Target, a four-helix bundle protein from Bacteroidota: MQDFRNIKVWNESHQFTLKVYEITSEFPKSEMFNLTSQLRRACVSIPNNIAEGCGRNSDKDFLRFLHIALGSTNETLYLLILSNDLKLITEETFKELEDKVEKIKAMLLAFIKTINNRLA

Starting design, a 67-residue minibinder: GITEEEKRAWRAFQDAFAKVKEADGRGEENIDDDELERALDRSIEAAEKFHRIARERRRRDRAEEAQ

Computed backbone of the complex, before any changes:
Amino acid sequence: MQDFRNIKVWNESHQFTLKVYEITSEFPKSEMFNLTSQLRRACVSIPNNIAEGCGRNSDKDFLRFLHIALGSTNETLYLLILSNDLKLITEETFKELEDKVEKIKAMLLAFIKTINNRLA
Amino acid sequence: GITEEEKRAWRAFQDAFAKVKEADGRGEENIDDDELERALDRSIEAAEKFHRIARERRRRDRAEEAQ
């Protein structure tokens, strides 16, 4: 079993999650139970599922968790788009976060491909 | 702002992704692998469709603001 702390995409998604918590701490309290909670949940799900997959004894199970992390990454991007459309984050902040999300997505796709090749 | 086309595309992603998460949480008593693979493919495709539509809409919004 791999230590998830040594996995680059786990570290990237973990640091990204910390950034999202910082940014959303400034969102209006009226968003606390909707947008803020949804964005934070989607964000946390990324490193959580990577870590959960690392604890599994089979590549098939690992792959399943990586796909959940990928779906959560796409969910995060949606919620960032919504946050920008609602003017809760600036265009500059959105582009910075979008770049980080796209990097995480690319790393997840590469990791999934690696695991698939092992199963083939 | 976000259009009805975008909202529909996002709901399609949410539906597909929910099926992926449901299969994972089942304890996997040999759930149909073909169904899981189809749900994974649909989730990925739906997300890509949404983000393509949203990117084009945001581009139009920026062009309109510049006028």

The site lay mainly along the target helix running from K60 to D85, and extended to a neighboring helix bearing E91, F94, E102 and K105. Two binder helices rested against it. All structures here were computed, and every change in binding is a prediction rather than a measurement. Each step mutated the template, meaning the best binder so far.

Step 1 was A47→R, at a helix 2 alanine that sat against target N74. With this mutation introduced, the predicted verdict for binding was severe impairment. The complex could no longer be modelled with confidence. Arginine probably needed more room than this close approach allowed.

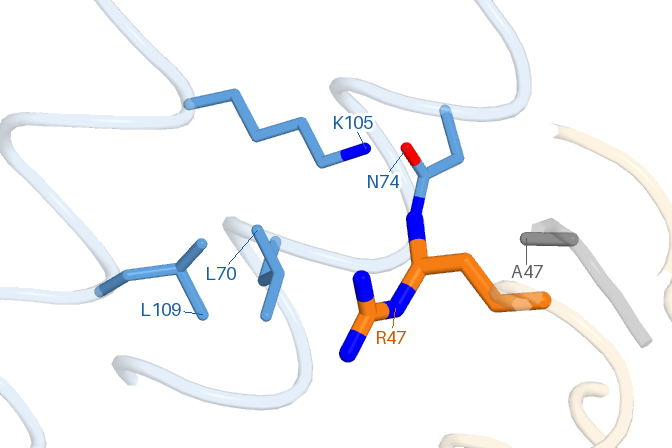
Binder A47→R near target L70, N74, K105 and L109, with the old side chain in gray, the new one in orange and target residues in blue. Throughout, dashed lines are the polar contacts of just the one model drawn; the text goes by what most predictions agree on, which may be fewer bonds.

Step 2 logged R58→L. This helix 2 arginine lay against target I81 and F94, hydrogen-bonded to N84 and formed a salt bridge with E91. Predicted affinity for the target: worsened. Leucine kept the nonpolar contacts but lost both polar ones, and new polar contacts elsewhere apparently did not compensate.

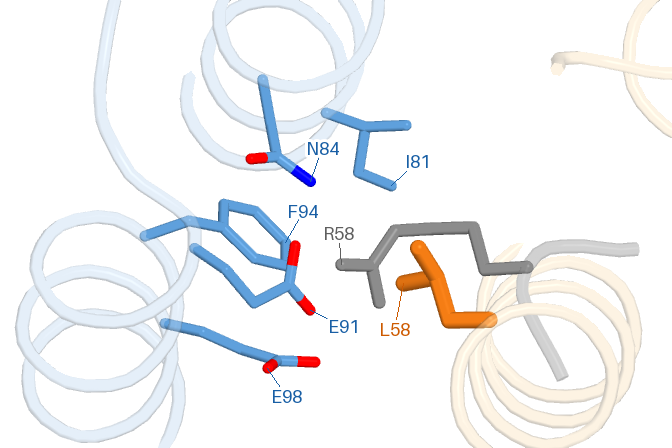
Binder R58→L among target I81, N84, E91 and F94.

Step 3 entered K21→M, at a helix 1 lysine that only grazed target I68. The computed effect was strongly unfavorable for binding. Methionine settled against I68, while binder H51 gained contact with target N74 and binder F17 lost target S72. These small shifts did not explain so large a drop.

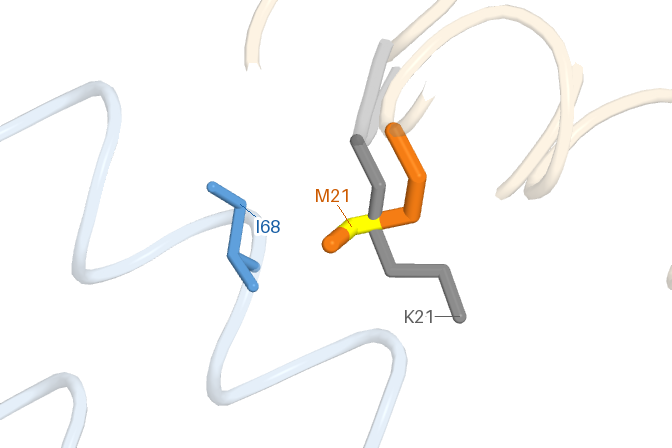
Binder K21→M beside target I68.

Step 4 tried R57→Y, where helix 2 formed a salt bridge with target D85. Per the prediction, the mutation appeared to compromise binding badly. No reliable arrangement of the complex emerged. Tyrosine is bulky and uncharged, so losing the charge pair was a plausible cause.

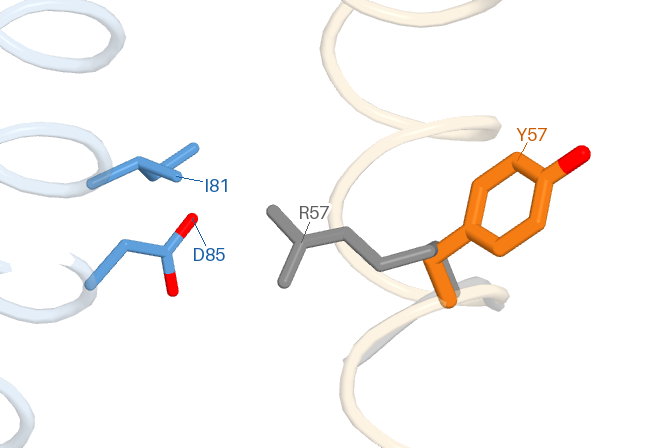
Binder R57→Y with target I81 and D85.

Step 5 made L40→R, at a helix 2 leucine resting on target H67. Predicted binding went up sharply, and this variant became the template. Arginine kept H67 and also reached target L63, while binder F13 and F17 picked up target E75 and F17 left target S72. The longer side chain probably covered more surface while leaving its charge accessible to water.

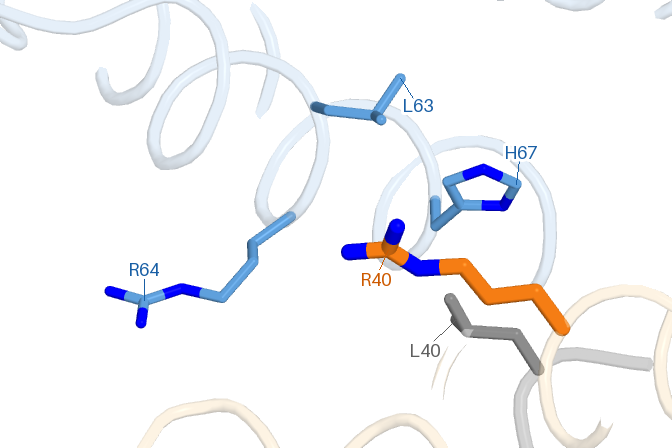
Binder L40→R near target L63, R64 and H67.

Step 6 introduced L36→W, at a helix 2 leucine with no persistent target contact in the new template. The predicted verdict was essentially no change, and the template stood. Tryptophan lay against target R64 and H67, and binder D33 paired with R64, but binder R40 lost target L63. The gains and the loss may have cancelled.

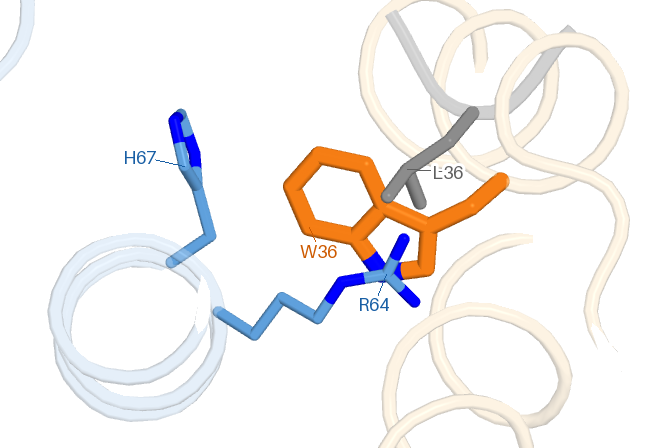
Binder L36→W beside target R64 and H67.

Step 7 logged W10→V, H51→R, R57→F and E65→D together. On helix 1, W10 had covered target E75 and Y78. On helix 2, H51 had hydrogen-bonded to the backbone of target N74 and touched L77, R57 had paired with target D85, and E65 had brushed target K87. Predicted affinity: much worse. The binder could not be placed confidently. No single mutation could be blamed, though the removal of R57 echoed step 4.

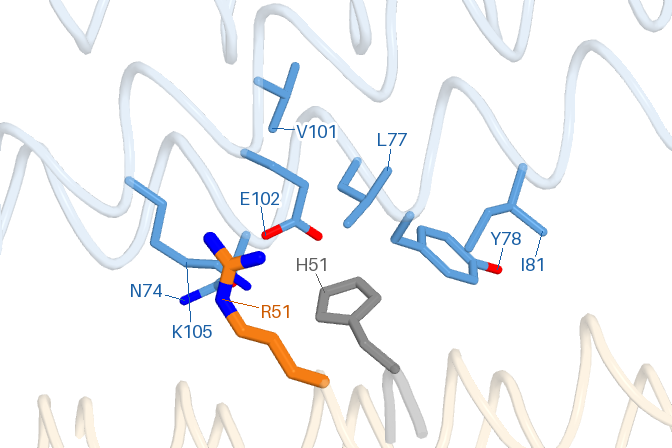
Binder H51→R, overlaid on the template's pose, near target N74, L77, Y78 and K105.

Step 8 entered V20→R, at a helix 1 valine in marginal contact with target H67 and I68. The computed effect was highly unfavorable, with no dependable model of the complex. A long, positive side chain may have been crowded there or repelled by nearby target R64.

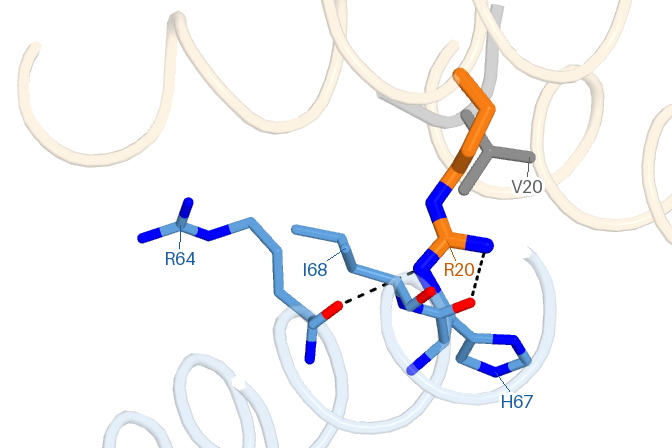
Binder V20→R with target R64, H67 and I68.

Step 9 tried R42→S, at a helix 2 position with no lasting contact to the target. Per the calculation, it appeared neutral for binding and was not kept. Serine made no steady contact either, as expected of a position outside the interface.

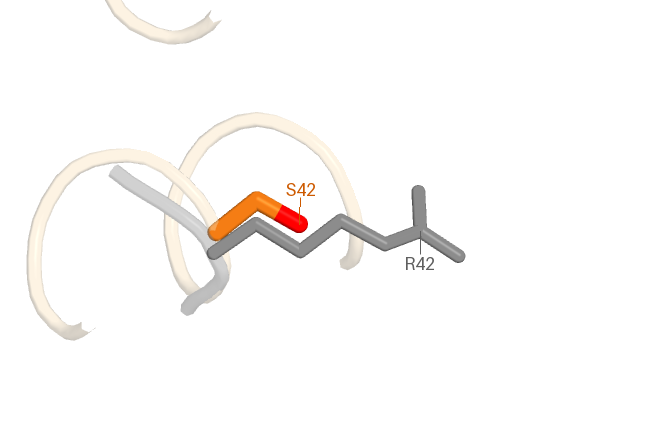
Binder R42→S, with no target residue close enough to be drawn.

Step 10 made R58→Y, returning to the arginine that engaged target I81, N84, E91 and F94. Predicted binding went down steeply. Tyrosine offered only a hydrogen bond to E91. Together with step 2, this suggested that the position needed both arginine's flexible nonpolar stem and its charged tip.

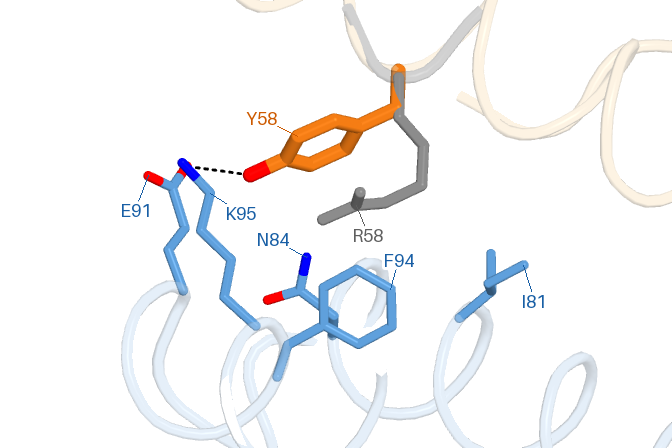
Binder R58→Y among target I81, N84, E91 and F94.

Step 11 combined W10→F, R55→E, R57→M and R58→M. The tryptophan had rested on target E75 and Y78, while the arginines had formed salt bridges: R55 with target E98 and E102, R57 with target D85, and R58 with target E91. The predicted verdict was heavy impairment, and no trustworthy pose remained. Stripping positive charge from a helix facing an acidic patch was a likely cause, although the individual effects were not separable.

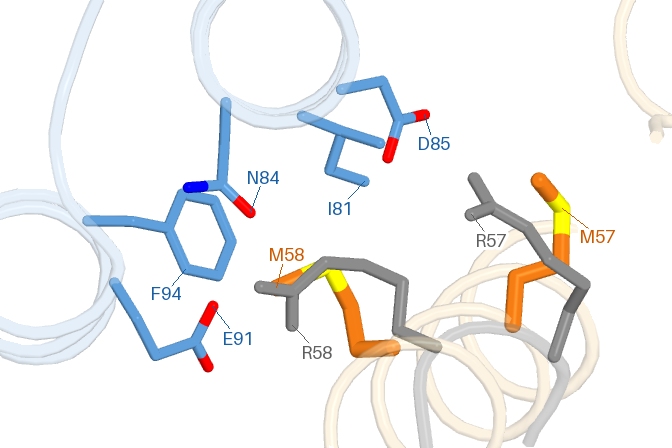
Binder R58→M and R57→M, overlaid on the template's pose, near target I81, N84, D85, E91 and F94.

Step 12 logged F13→M, at a helix 1 ring lying across target G71, N74 and E75. Predicted affinity: greatly worsened. Methionine held only N74, and binder H51 lost its hydrogen bond to the target backbone. A flat ring probably suited the shallow surface around the glycine better than a flexible chain did.

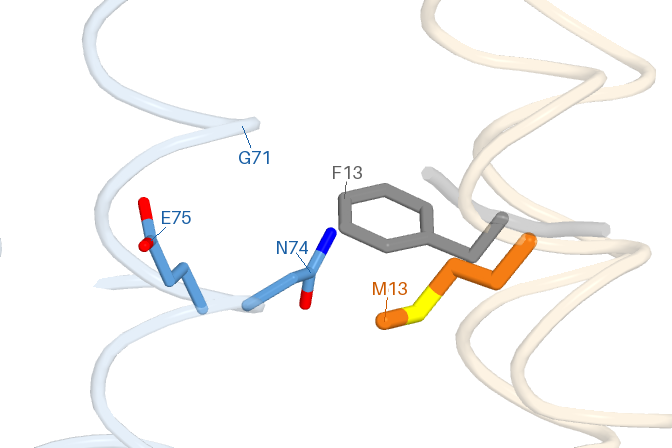
Binder F13→M beside target G71, N74 and E75.

Step 13 entered F50→L, at a helix 2 phenylalanine touching target Y78. The computed effect was favorable for binding, and L50 joined R40 in the template. Leucine still touched Y78, while binder E6 now leaned on that tyrosine and hydrogen-bonded to it, and binder W10 reached target L79. The smaller side chain may have let helix 1 settle more closely around Y78, despite some lost contact at binder F13 and F17.

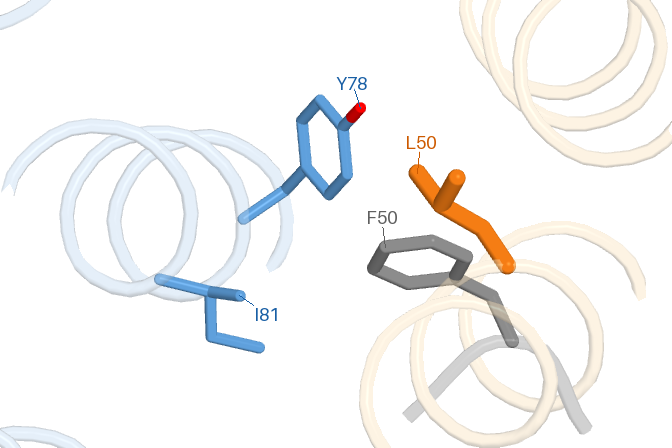
Binder F50→L with target Y78 and I81.

Step 14 grouped W10→V, A23→Y, R55→V and R62→L. On helix 1, W10 had spanned target E75, Y78 and L79, and A23 had skimmed target R64. On helix 2, R55 had paired with target E98 and E102, and R62 with target E91. Per the prediction, the set appeared to compromise binding severely. Binder V10 kept only target Y78, Y23 stayed marginal, and V55 and L62 made no steady contact. Binder R58 also lost target I81, N84 and F94. Reduced packing and missing salt bridges probably shared the cost.

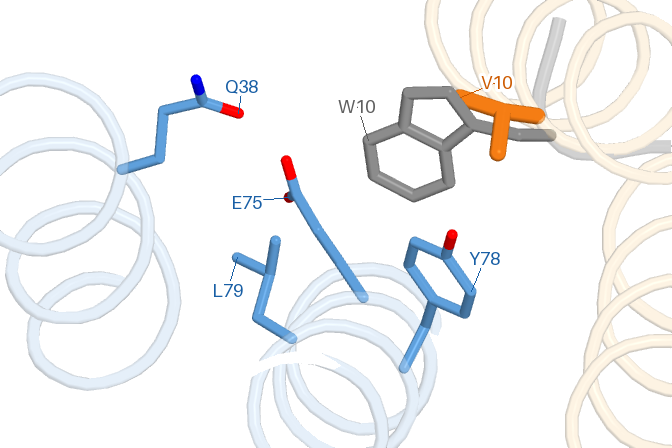
Binder W10→V near target Q38, E75, Y78 and L79.

Step 15 made V20→L, at the valine that by now rested against target H67. Predicted binding stayed about level, and the template was unchanged. Leucine only brushed H67, while binder D24 gained contact with target R64. The position seemed to tolerate a modestly larger nonpolar residue, unlike the arginine of step 8.

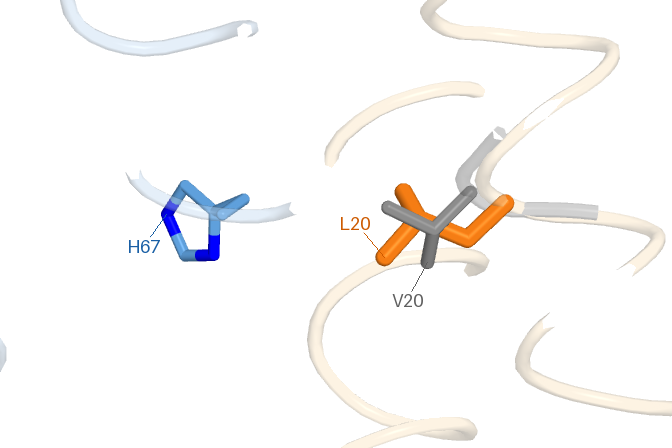
Binder V20→L beside target H67.

Step 16 introduced A23→V, D24→V, L36→W and E48→D. On helix 1, A23 had grazed target R64, and D24 had grazed target R64 and F65. Binder L36 and E48, on helix 2, had no steady partners. The predicted verdict was improvement, and all four passed into the template. Binder V24 nestled against target R64, F65 and I68, and binder W36 covered target R64 and H67. In the binder's loop, E28 gained a hydrogen bond to target S58, whereas binder V23 and D48 made little or no contact. Replacing a carboxylate with valine beside nonpolar residues was a plausible source of the gain, since L36→W alone had been neutral on an earlier template, but no variant isolated it.

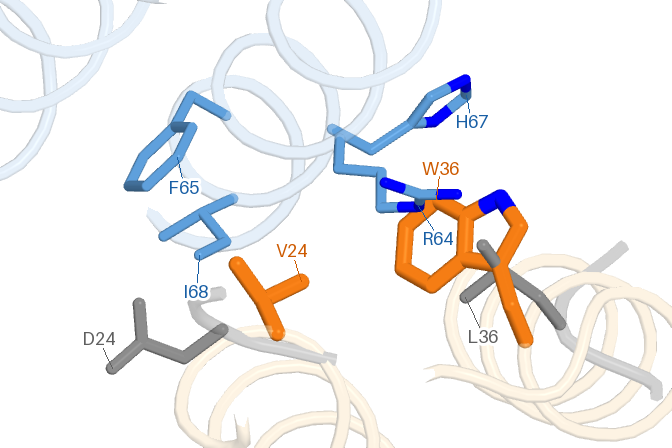
Binder D24→V and L36→W among target R64, F65, H67 and I68.

Step 17 logged H51→L, at the histidine that touched target N74 and L77 and hydrogen-bonded to the N74 backbone. Predicted affinity: roughly maintained, so H51 stayed. Leucine contacted target N74, L77 and Y78, and the added packing may have offset the missing hydrogen bond.

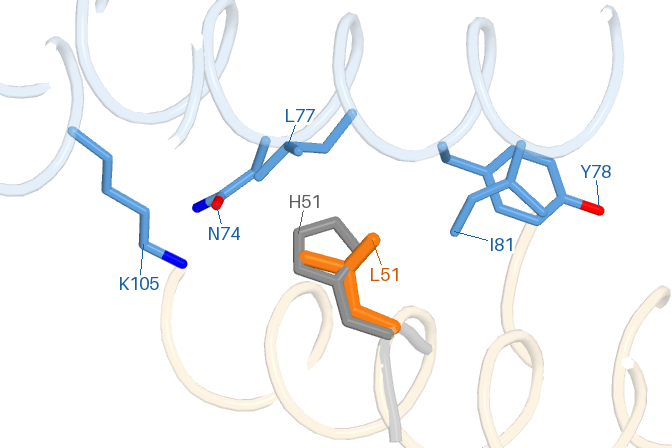
Binder H51→L near target N74, L77 and Y78.

The best design was the variant from step 16, carrying A23→V, D24→V, L36→W, L40→R, E48→D and F50→L. Its interface was modelled with confidence, and its predicted binding ranked far above that of the start.

Final sequence: GITEEEKRAWRAFQDAFAKVKEVVGRGEENIDDDEWERARDRSIEAADKLHRIARERRRRDRAEEAQ

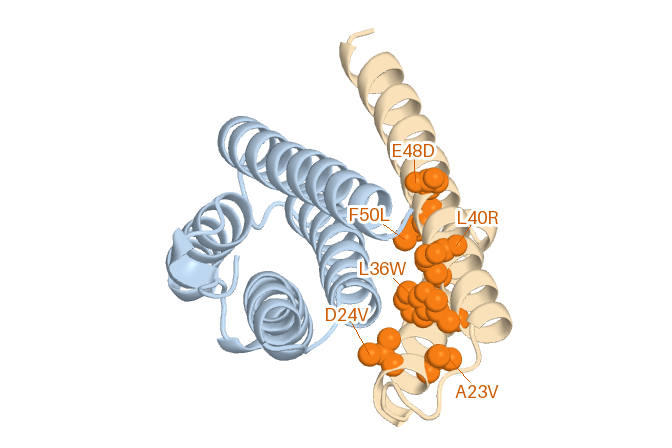
The whole final complex, with the target in pale blue, the binder in pale orange and side chains that differ from the start as orange spheres.

The predictions favored a binder with nonpolar packing along the middle of the site and complementary charges at its ends. On helix 1, that meant aromatic side chains: W10 over target E75, Y78 and L79, F13 over target N74 and E75, and F17 over target I68, G71 and S72. Of these, only F13 was tested alone. On helix 2, the models preferred a small residue at 47, leucine over phenylalanine at 50, and arginine over leucine at 40, while either histidine or leucine served at 51. Binder V24 and W36 suited the surface around target R64, though they were favored only within a group of mutations.

At the target's acidic end, binder R55, R57, R58 and R62 paired with target D85, E91, E98 and E102, with the clearest evidence for R57 and R58. The predictions argued against removing those charges, placing arginine at binder position 20 or 47, or putting methionine at 13 or 21. Step 3 also showed that an added contact did not by itself mean better predicted binding.